# Changing a minibinder against a DUF503 protein

The target is a DUF503 domain-containing protein from Candidatus Acetothermia bacterium.

Target sequence: MHIRLLEVRLRLYRVANIKERRSVVEGLVARLRRQFNVSVAEIPSQERDLVILALVNVSSDGAYAEGMMEEIVEKLQGSREFYLEDHKLEVF

Starting binder: DERRRRLEEENRAYEEAIEEAFERFRRAIERARRRSSSAEEAERLIEEAARTLARRLEEIAREYERKLEELLA

Predicted complex (target, then binder):
Amino acid sequence: MHIRLLEVRLRLYRVANIKERRSVVEGLVARLRRQFNVSVAEIPSQERDLVILALVNVSSDGAYAEGMMEEIVEKLQGSREFYLEDHKLEVF
Amino acid sequence: DERRRRLEEENRAYEEAIEEAFERFRRAIERARRRSSSAEEAERLIEEAARTLARRLEEIAREYERKLEELLA
Repeated sequence: MHIRLLEVRLRLYRVANIKERRSVVEGLVARLRRQFNVSVAEIPSQERDLVILALVNVSSDGAYAEGMMEEIVEKLQGSREFYLEDHKLEVF
Repeated sequence: DERRRRLEEENRAYEEAIEEAFERFRRAIERARRRSSSAEEAERLIEEAARTLARRLEEIAREYERKLEELLA
């Protein structure tokens, strides 16, 4: 059994107001939880256009879990609302 | 000048508190891996840790807001 922590840094193309930011983040988090077996937390940032998420998966099938994490990263690279600035995967 | 210094101090404290909360979350992940006998048990512990992190982050945000209000009032 391994636990994977994926930290992602997303840079919003447009930061009109806090309500728009919240809508983007809440929508993304809901989609990630629905599509993947992950626990998701947002880590606050003092930069308004920066969104940091921590995604955690537990799996006994390493190949499947690695593929899922790659799929998540690819999905995050295809958005019109933000770009993926950086990501870090840690395995426990 | 004095207000600016206090704001910088509060910003640093806020960032440090967030970093500490995340470090505790990472340690909770390690404990869940070490102590769980099944993936289902680990998932439950991880979800609990995520909720604990979220609550702590809300506390940090509220304290930070309160400090800013005091400084700018």

All structures and binding effects here are computed, not measured, and may be mistaken.

## 1. R33Q/E43M/E47Q

Binder R33 lies against target I3 and F92. On the second helix, E43 hydrogen-bonds to target N37 and touches V58, while E47 hydrogen-bonds to target S39. How would you rate R33Q/E43M/E47Q for predicted binding?

Result: Very harmful, most likely. The mutant has no reliable pose. Three charged interface residues go at once, so none can be singled out.

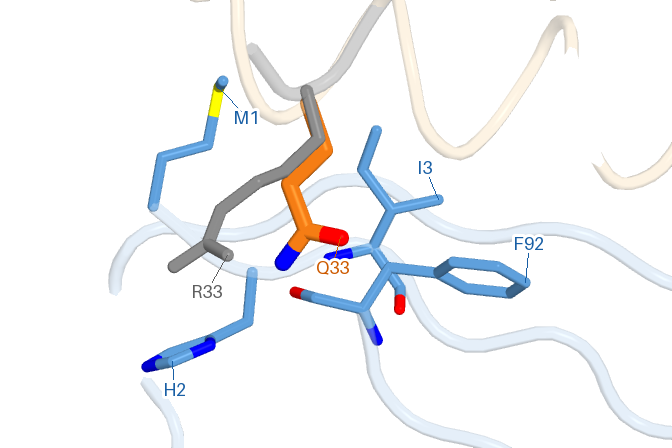
R33Q, laid onto the parent's pose near target M1, I3 and F92, with the old side chain gray, the new one orange and the target blue. Here and below, any dashes link polar atoms that lie close in one sampled model; some don't hold up in repeat predictions, and the text doesn't count them.

## 2. E43M/I46V

Binder E43 bonds to target N37, and I46, a turn along the second helix, rests on target V56. How does E43M/I46V change predicted affinity?

Result: Probably lowers it greatly. M43 touches target V38 and V58, and V46 meets I3, V56 and V58. The hydrogen bonds to target N37 and S39 both vanish, and in this setting the new packing may not repay them.

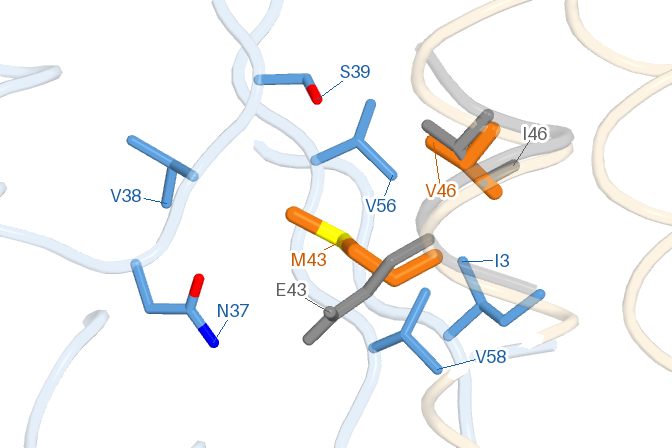
I46V and E43M beside target N37, S39, V56 and V58.

## 3. Y14I/L68R

Binder Y14, on the first helix, leans on target loop residue Q46. L68, on the second, has no lasting target contact. How would predicted binding shift with Y14I/L68R?

Result: It would likely weaken sharply. No dependable pose emerges, so contacts cannot explain the loss or divide it between the changes.

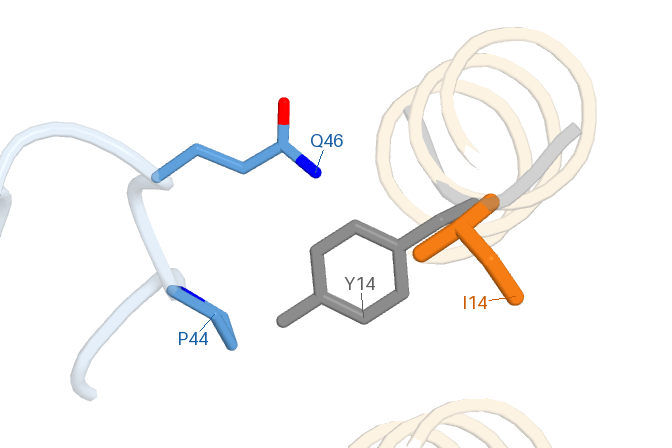
Y14I, laid onto the parent's pose near target P44 and Q46.

## 4. E43M/E47Q/R51D

Binder E43 and E47 bond to target N37 and S39, while R51, further along their helix, makes no regular contact. Is complex formation predicted to be favoured or disfavoured by E43M/E47Q/R51D?

Result: Strongly disfavoured. M43 touches target V58, Q47 only grazes S39, and D51 finds no partner. Binder I29 also leaves target V56, and Y64 loses its bond to target Q46. Giving up polar contacts with little in return may be the cost.

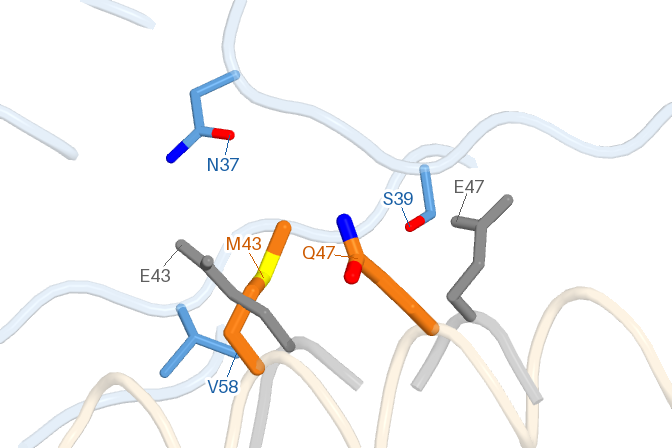
E43M and E47Q beside target N37, S39 and V58.

## 5. Y14I/A39E/E43M

Binder Y14 contacts target Q46, A39 just brushes target M1 and V58, and E43 bonds to target N37. Is the Y14I/A39E/E43M mutant predicted to bind more strongly than the parent sequence?

Result: Yes, stronger, and it becomes the parent sequence. The pose shifts. I14 meets target P44, E39 hydrogen-bonds to the backbone of target M1, and M43 spreads across target M1, V58, S59 and S60. Binder E15 gains a bond to target Q46, though a few packing contacts elsewhere are lost.

Y14I and E43M both appear in earlier mutants that fare badly. Perhaps the new grip on the target's N-terminus supports a pose that suits them, but A39E is not tested alone.

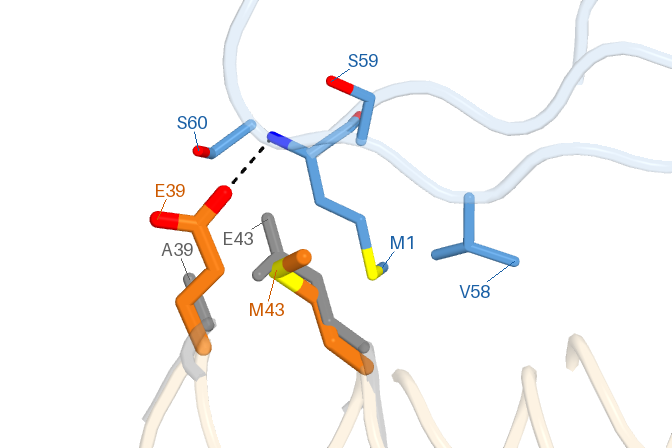
E43M and A39E beside target M1, V58, S59 and S60, with the old binder laid onto the new pose.

## 6. I14P/E15K/Y64I

Binder I14 rests on target P44, E15 bonds to target Q46, and Y64 skims the same loop. Should we expect I14P/E15K/Y64I to bind worse than the parent sequence?

Result: Yes, it is predicted to be much worse. I64 reaches target P44, but P14 and K15 make no stable contact, and binder N11 stops packing against target Q46. Proline lacks the backbone NH a helix needs, so it may distort the segment facing this loop.

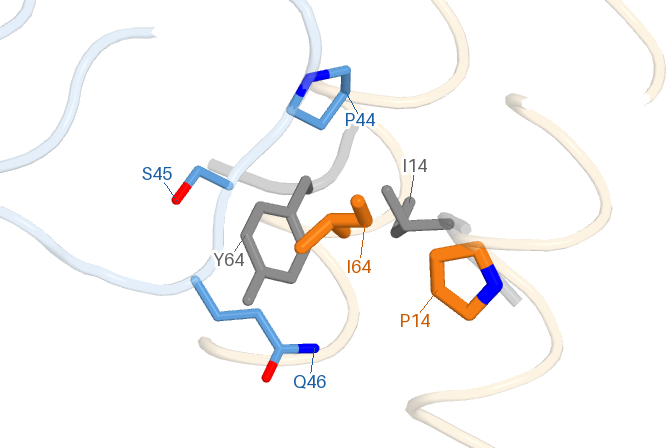
Y64I and I14P beside target P44, S45 and Q46.

## 7. E39Y/A54F/Y64L

Binder E39 holds the backbone of target M1. A54 lightly touches target strand residues S39 to A41, and Y64 skims the loop around target Q46. How would you rate E39Y/A54F/Y64L for predicted binding?

Result: Very harmful, most likely. Y39 touches target M1 and S60 without the hydrogen bond. F54 covers target S39, V40, A41 and V56, and L64 meets Q46, but binder I14 and E15 lose the loop. The bulky ring may prop the helices away from their seat, so added contact need not help.

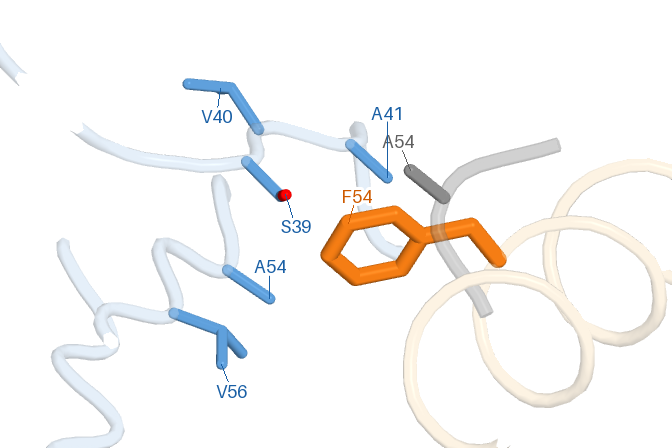
A54F beside target S39, V40, A41 and V56.

## 8. I46L/E47K/E58R

Binder I46 sits against target M1, I3 and V58, E47 touches target V58, and E58 forms a salt bridge with the target's R33. How does I46L/E47K/E58R change predicted affinity?

Result: Probably lowers it greatly. No trustworthy pose is found. Facing the target's arginine with another arginine is a plausible cause, though the second charge reversal and the reshaped side chain at 46 could also matter.

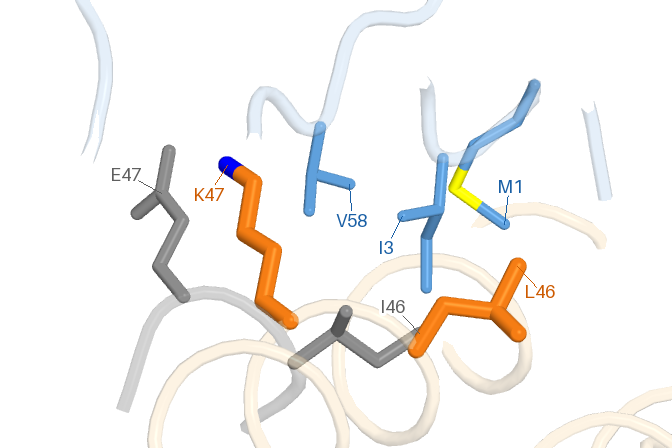
I46L and E47K beside target M1, I3 and V58.

## 9. N11L/F22R/R62Y

Binder N11 touches target Q46, F22 lies on target L5 and I43, and R62 has no persistent contact. How would predicted binding shift with N11L/F22R/R62Y?

Result: It would likely weaken a great deal. R22 keeps target I43 but loses L5, L11 hardly reaches Q46, and Y62 stays unengaged. Binder I14, E15 and I18 also lose contacts with the target loop. A charge probably suits this hydrophobic patch poorly, and leucine cannot offer asparagine's hydrogen bonding.

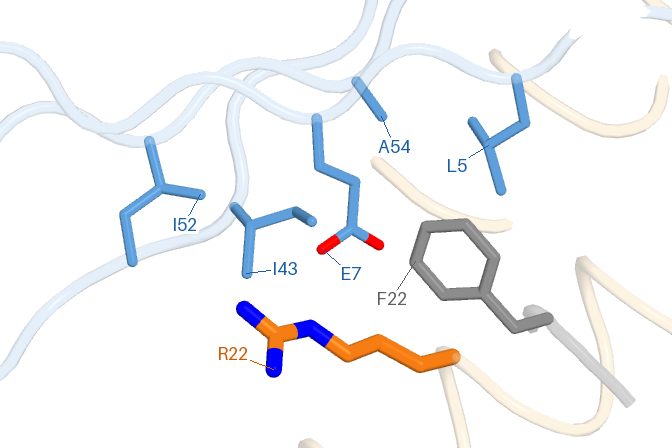
F22R beside target L5, I43 and A54.

## 10. S37L/I60L

Binder S37, in the loop between the helices, has no regular target contact, while I60 presses on target P44. Is complex formation predicted to be favoured or disfavoured by S37L/I60L?

Result: Favoured, and this mutant is the new parent sequence. L37 remains off the target and L60 only brushes P44. Binder F25 gains target F92, while binder R33 stops packing on target M1 and E65 nears the like-charged target E42. These contacts do not readily explain the gain. Leucine favours helices more than isoleucine does, which might help at 60.

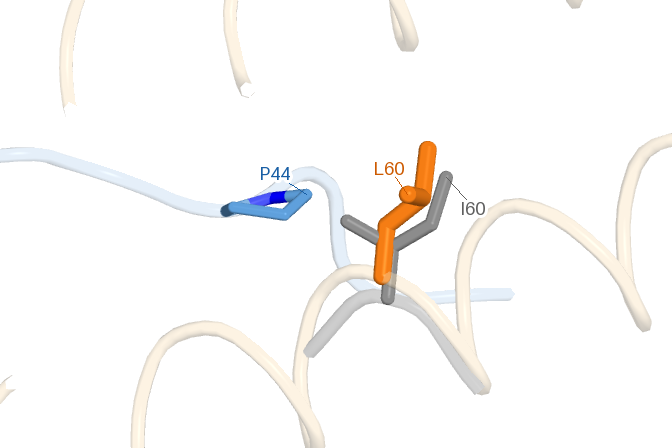
I60L beside target P44.

## 11. I46V/L57N

Binder I46 contacts target M1, I3 and V58, and L57 rests on target strand residue A41. Is the I46V/L57N mutant predicted to bind more strongly than the parent sequence?

Result: No, weaker. The pose moves, with V46 trading target M1 for V56, and N57 bonding to the backbone of target E42 and touching P44. Despite some new contacts, binder I14, I18 and F22 lose target P44, I43 and L5, respectively. The polar asparagine may draw the binder out of a better hydrophobic fit.

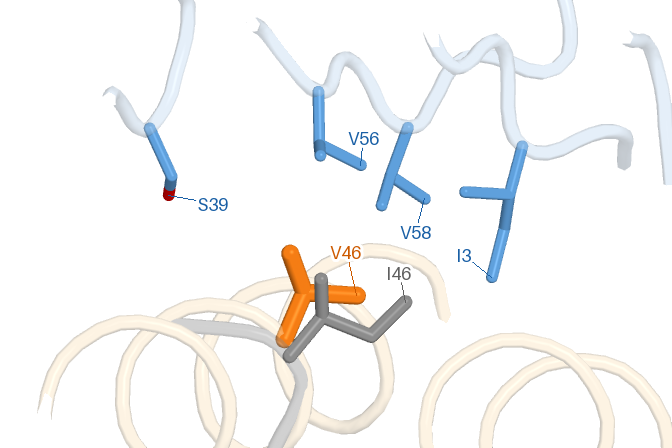
I46V beside target I3, V56 and V58, with the old binder laid onto the new pose.

## 12. I18V/I46V/A61G

Binder I18 lies on target I43 and P44, I46 on target M1, I3 and V58, and A61 on target P44. Should we expect I18V/I46V/A61G to bind worse than the parent sequence?

Result: No, it is predicted to bind better, and it becomes the parent sequence. Both valines keep their predecessors' partners, while G61 scarcely touches target P44. Binder F22 regains target A54, binder R33 packs on target M1 again, and E65 moves clear of target E42, although Y64 and E69 each lose a contact. Smaller side chains may let the helices settle closer. I46V also occurs in two weaker mutants, so its value seems to depend on its company.

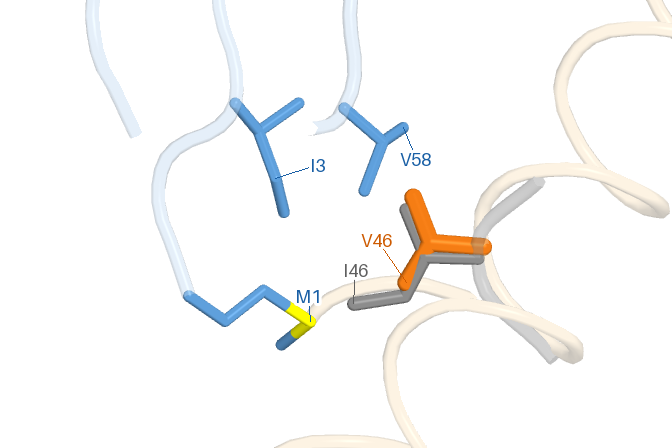
I46V beside target M1, I3 and V58.

## 13. F22H/R33F/L60I

Binder F22 covers target L5, I43 and A54. Binder R33 hydrogen-bonds to the backbone of target M1 and F92, the two ends of that chain, and L60 grazes target P44. How would you rate F22H/R33F/L60I for predicted binding?

Result: Very harmful, most likely. The mutant has no reliable pose. Phenylalanine cannot make arginine's hydrogen bonds, and histidine brings polarity to a greasy patch; either could contribute.

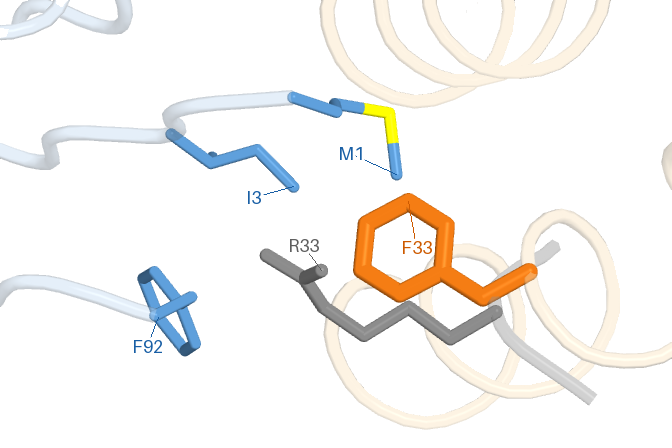
R33F, laid onto the parent's pose near target M1, I3 and F92.

## 14. E47Q/R51D/L68R

Binder E47 touches target V58, R51 just reaches target S39, and L68 makes no lasting contact. How does E47Q/R51D/L68R change predicted affinity?

Result: Probably leaves it about the same, and the parent sequence stays. Q47 brushes target S39 and V58, D51 hydrogen-bonds to S39, and R68 skims Q46. These positions seem tolerant in this pose, or small gains and losses cancel.

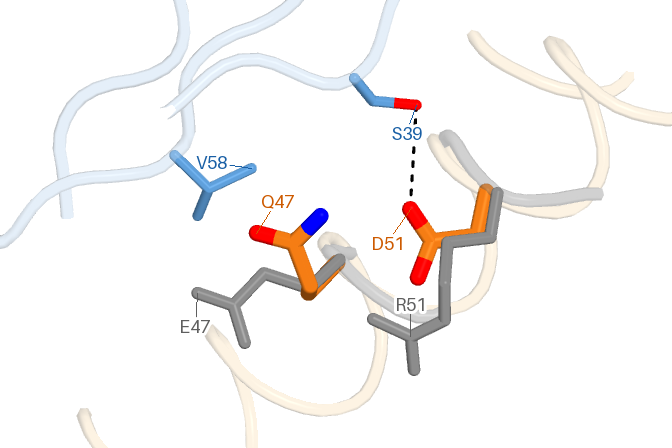
E47Q and R51D beside target S39 and V58.

## 15. R33Q/L68R

Binder R33 bonds to the backbone of target M1 and F92, while L68 has no settled partner. How would predicted binding shift with R33Q/L68R?

Result: It would likely weaken sharply. Q33 only grazes target F92, and R68 nears the like-charged target R48. Binder E39 loses its bond to target M1, and M43 leaves target S59 and S60. Since the previous mutant tolerates L68R, suspicion falls mainly on R33Q: the shorter, neutral glutamine probably cannot span both target ends.

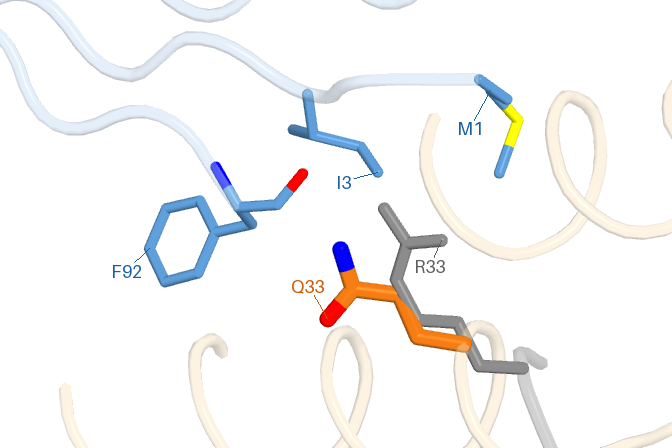
R33Q beside target M1, I3 and F92.

## 16. E15I/R33H/L60F

Binder E15 bonds to target Q46, R33 links target M1 and F92, and L60 lightly touches target P44. Is complex formation predicted to be favoured or disfavoured by E15I/R33H/L60F?

Result: Strongly disfavoured, with no dependable pose. Isoleucine cannot make glutamate's bond, histidine lacks arginine's reach, and phenylalanine may crowd the loop. Their shares cannot be separated.

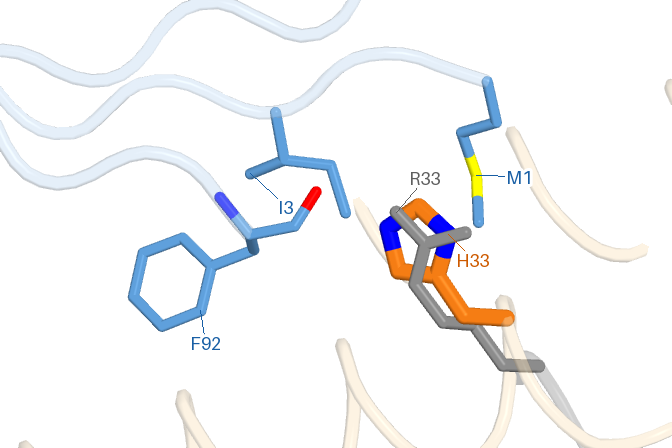
R33H, laid onto the parent's pose near target M1, I3 and F92.

## What this target wants from a binder

The best design is mutant 12, which carries Y14I/I18V/S37L/A39E/E43M/I46V/I60L/A61G. It is predicted to bind far better than the start, with a confidently modelled interface.

Final binder: DERRRRLEEENRAIEEAVEEAFERFRRAIERARRRSLSEEEAMRLVEEAARTLARRLEELGREYERKLEELLA

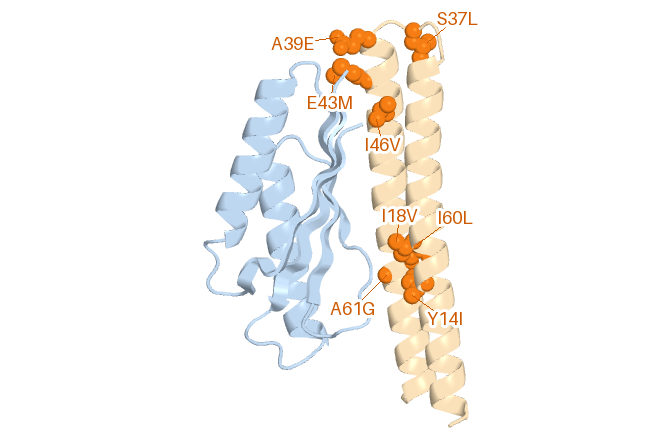
The final complex, with the target pale blue, the binder pale orange and side chains that differ from the start as orange spheres.

At the target's termini, the predictions favor a long, positive hydrogen-bond donor at binder 33, reaching the backbone of target M1 and F92. Every mutant replacing this arginine fares far worse, though always alongside other changes. Nearby, binder E39 bonds to target M1, while hydrophobic M43 and V46 cover target M1 and V58.

Across the target's strands, the favored surface is nonpolar: binder F22 on target L5, I43 and A54, F25 on V56, I29 on I3 and F92, and L57 on A41. Around target P44, the best design uses compact I14, V18 and G61, with polar N11 and E15 bonding to target Q46. Salt bridges join binder R26, E58 and E65 to target E90, R33 and R22, respectively.

The predictions argue, from combined changes only, against polar residues at binder 22 or 57, bulk at 54, proline at 14 and a positive charge at 58. They favor judging changes together, since the same side chain can appear in both weaker and stronger modelled binders.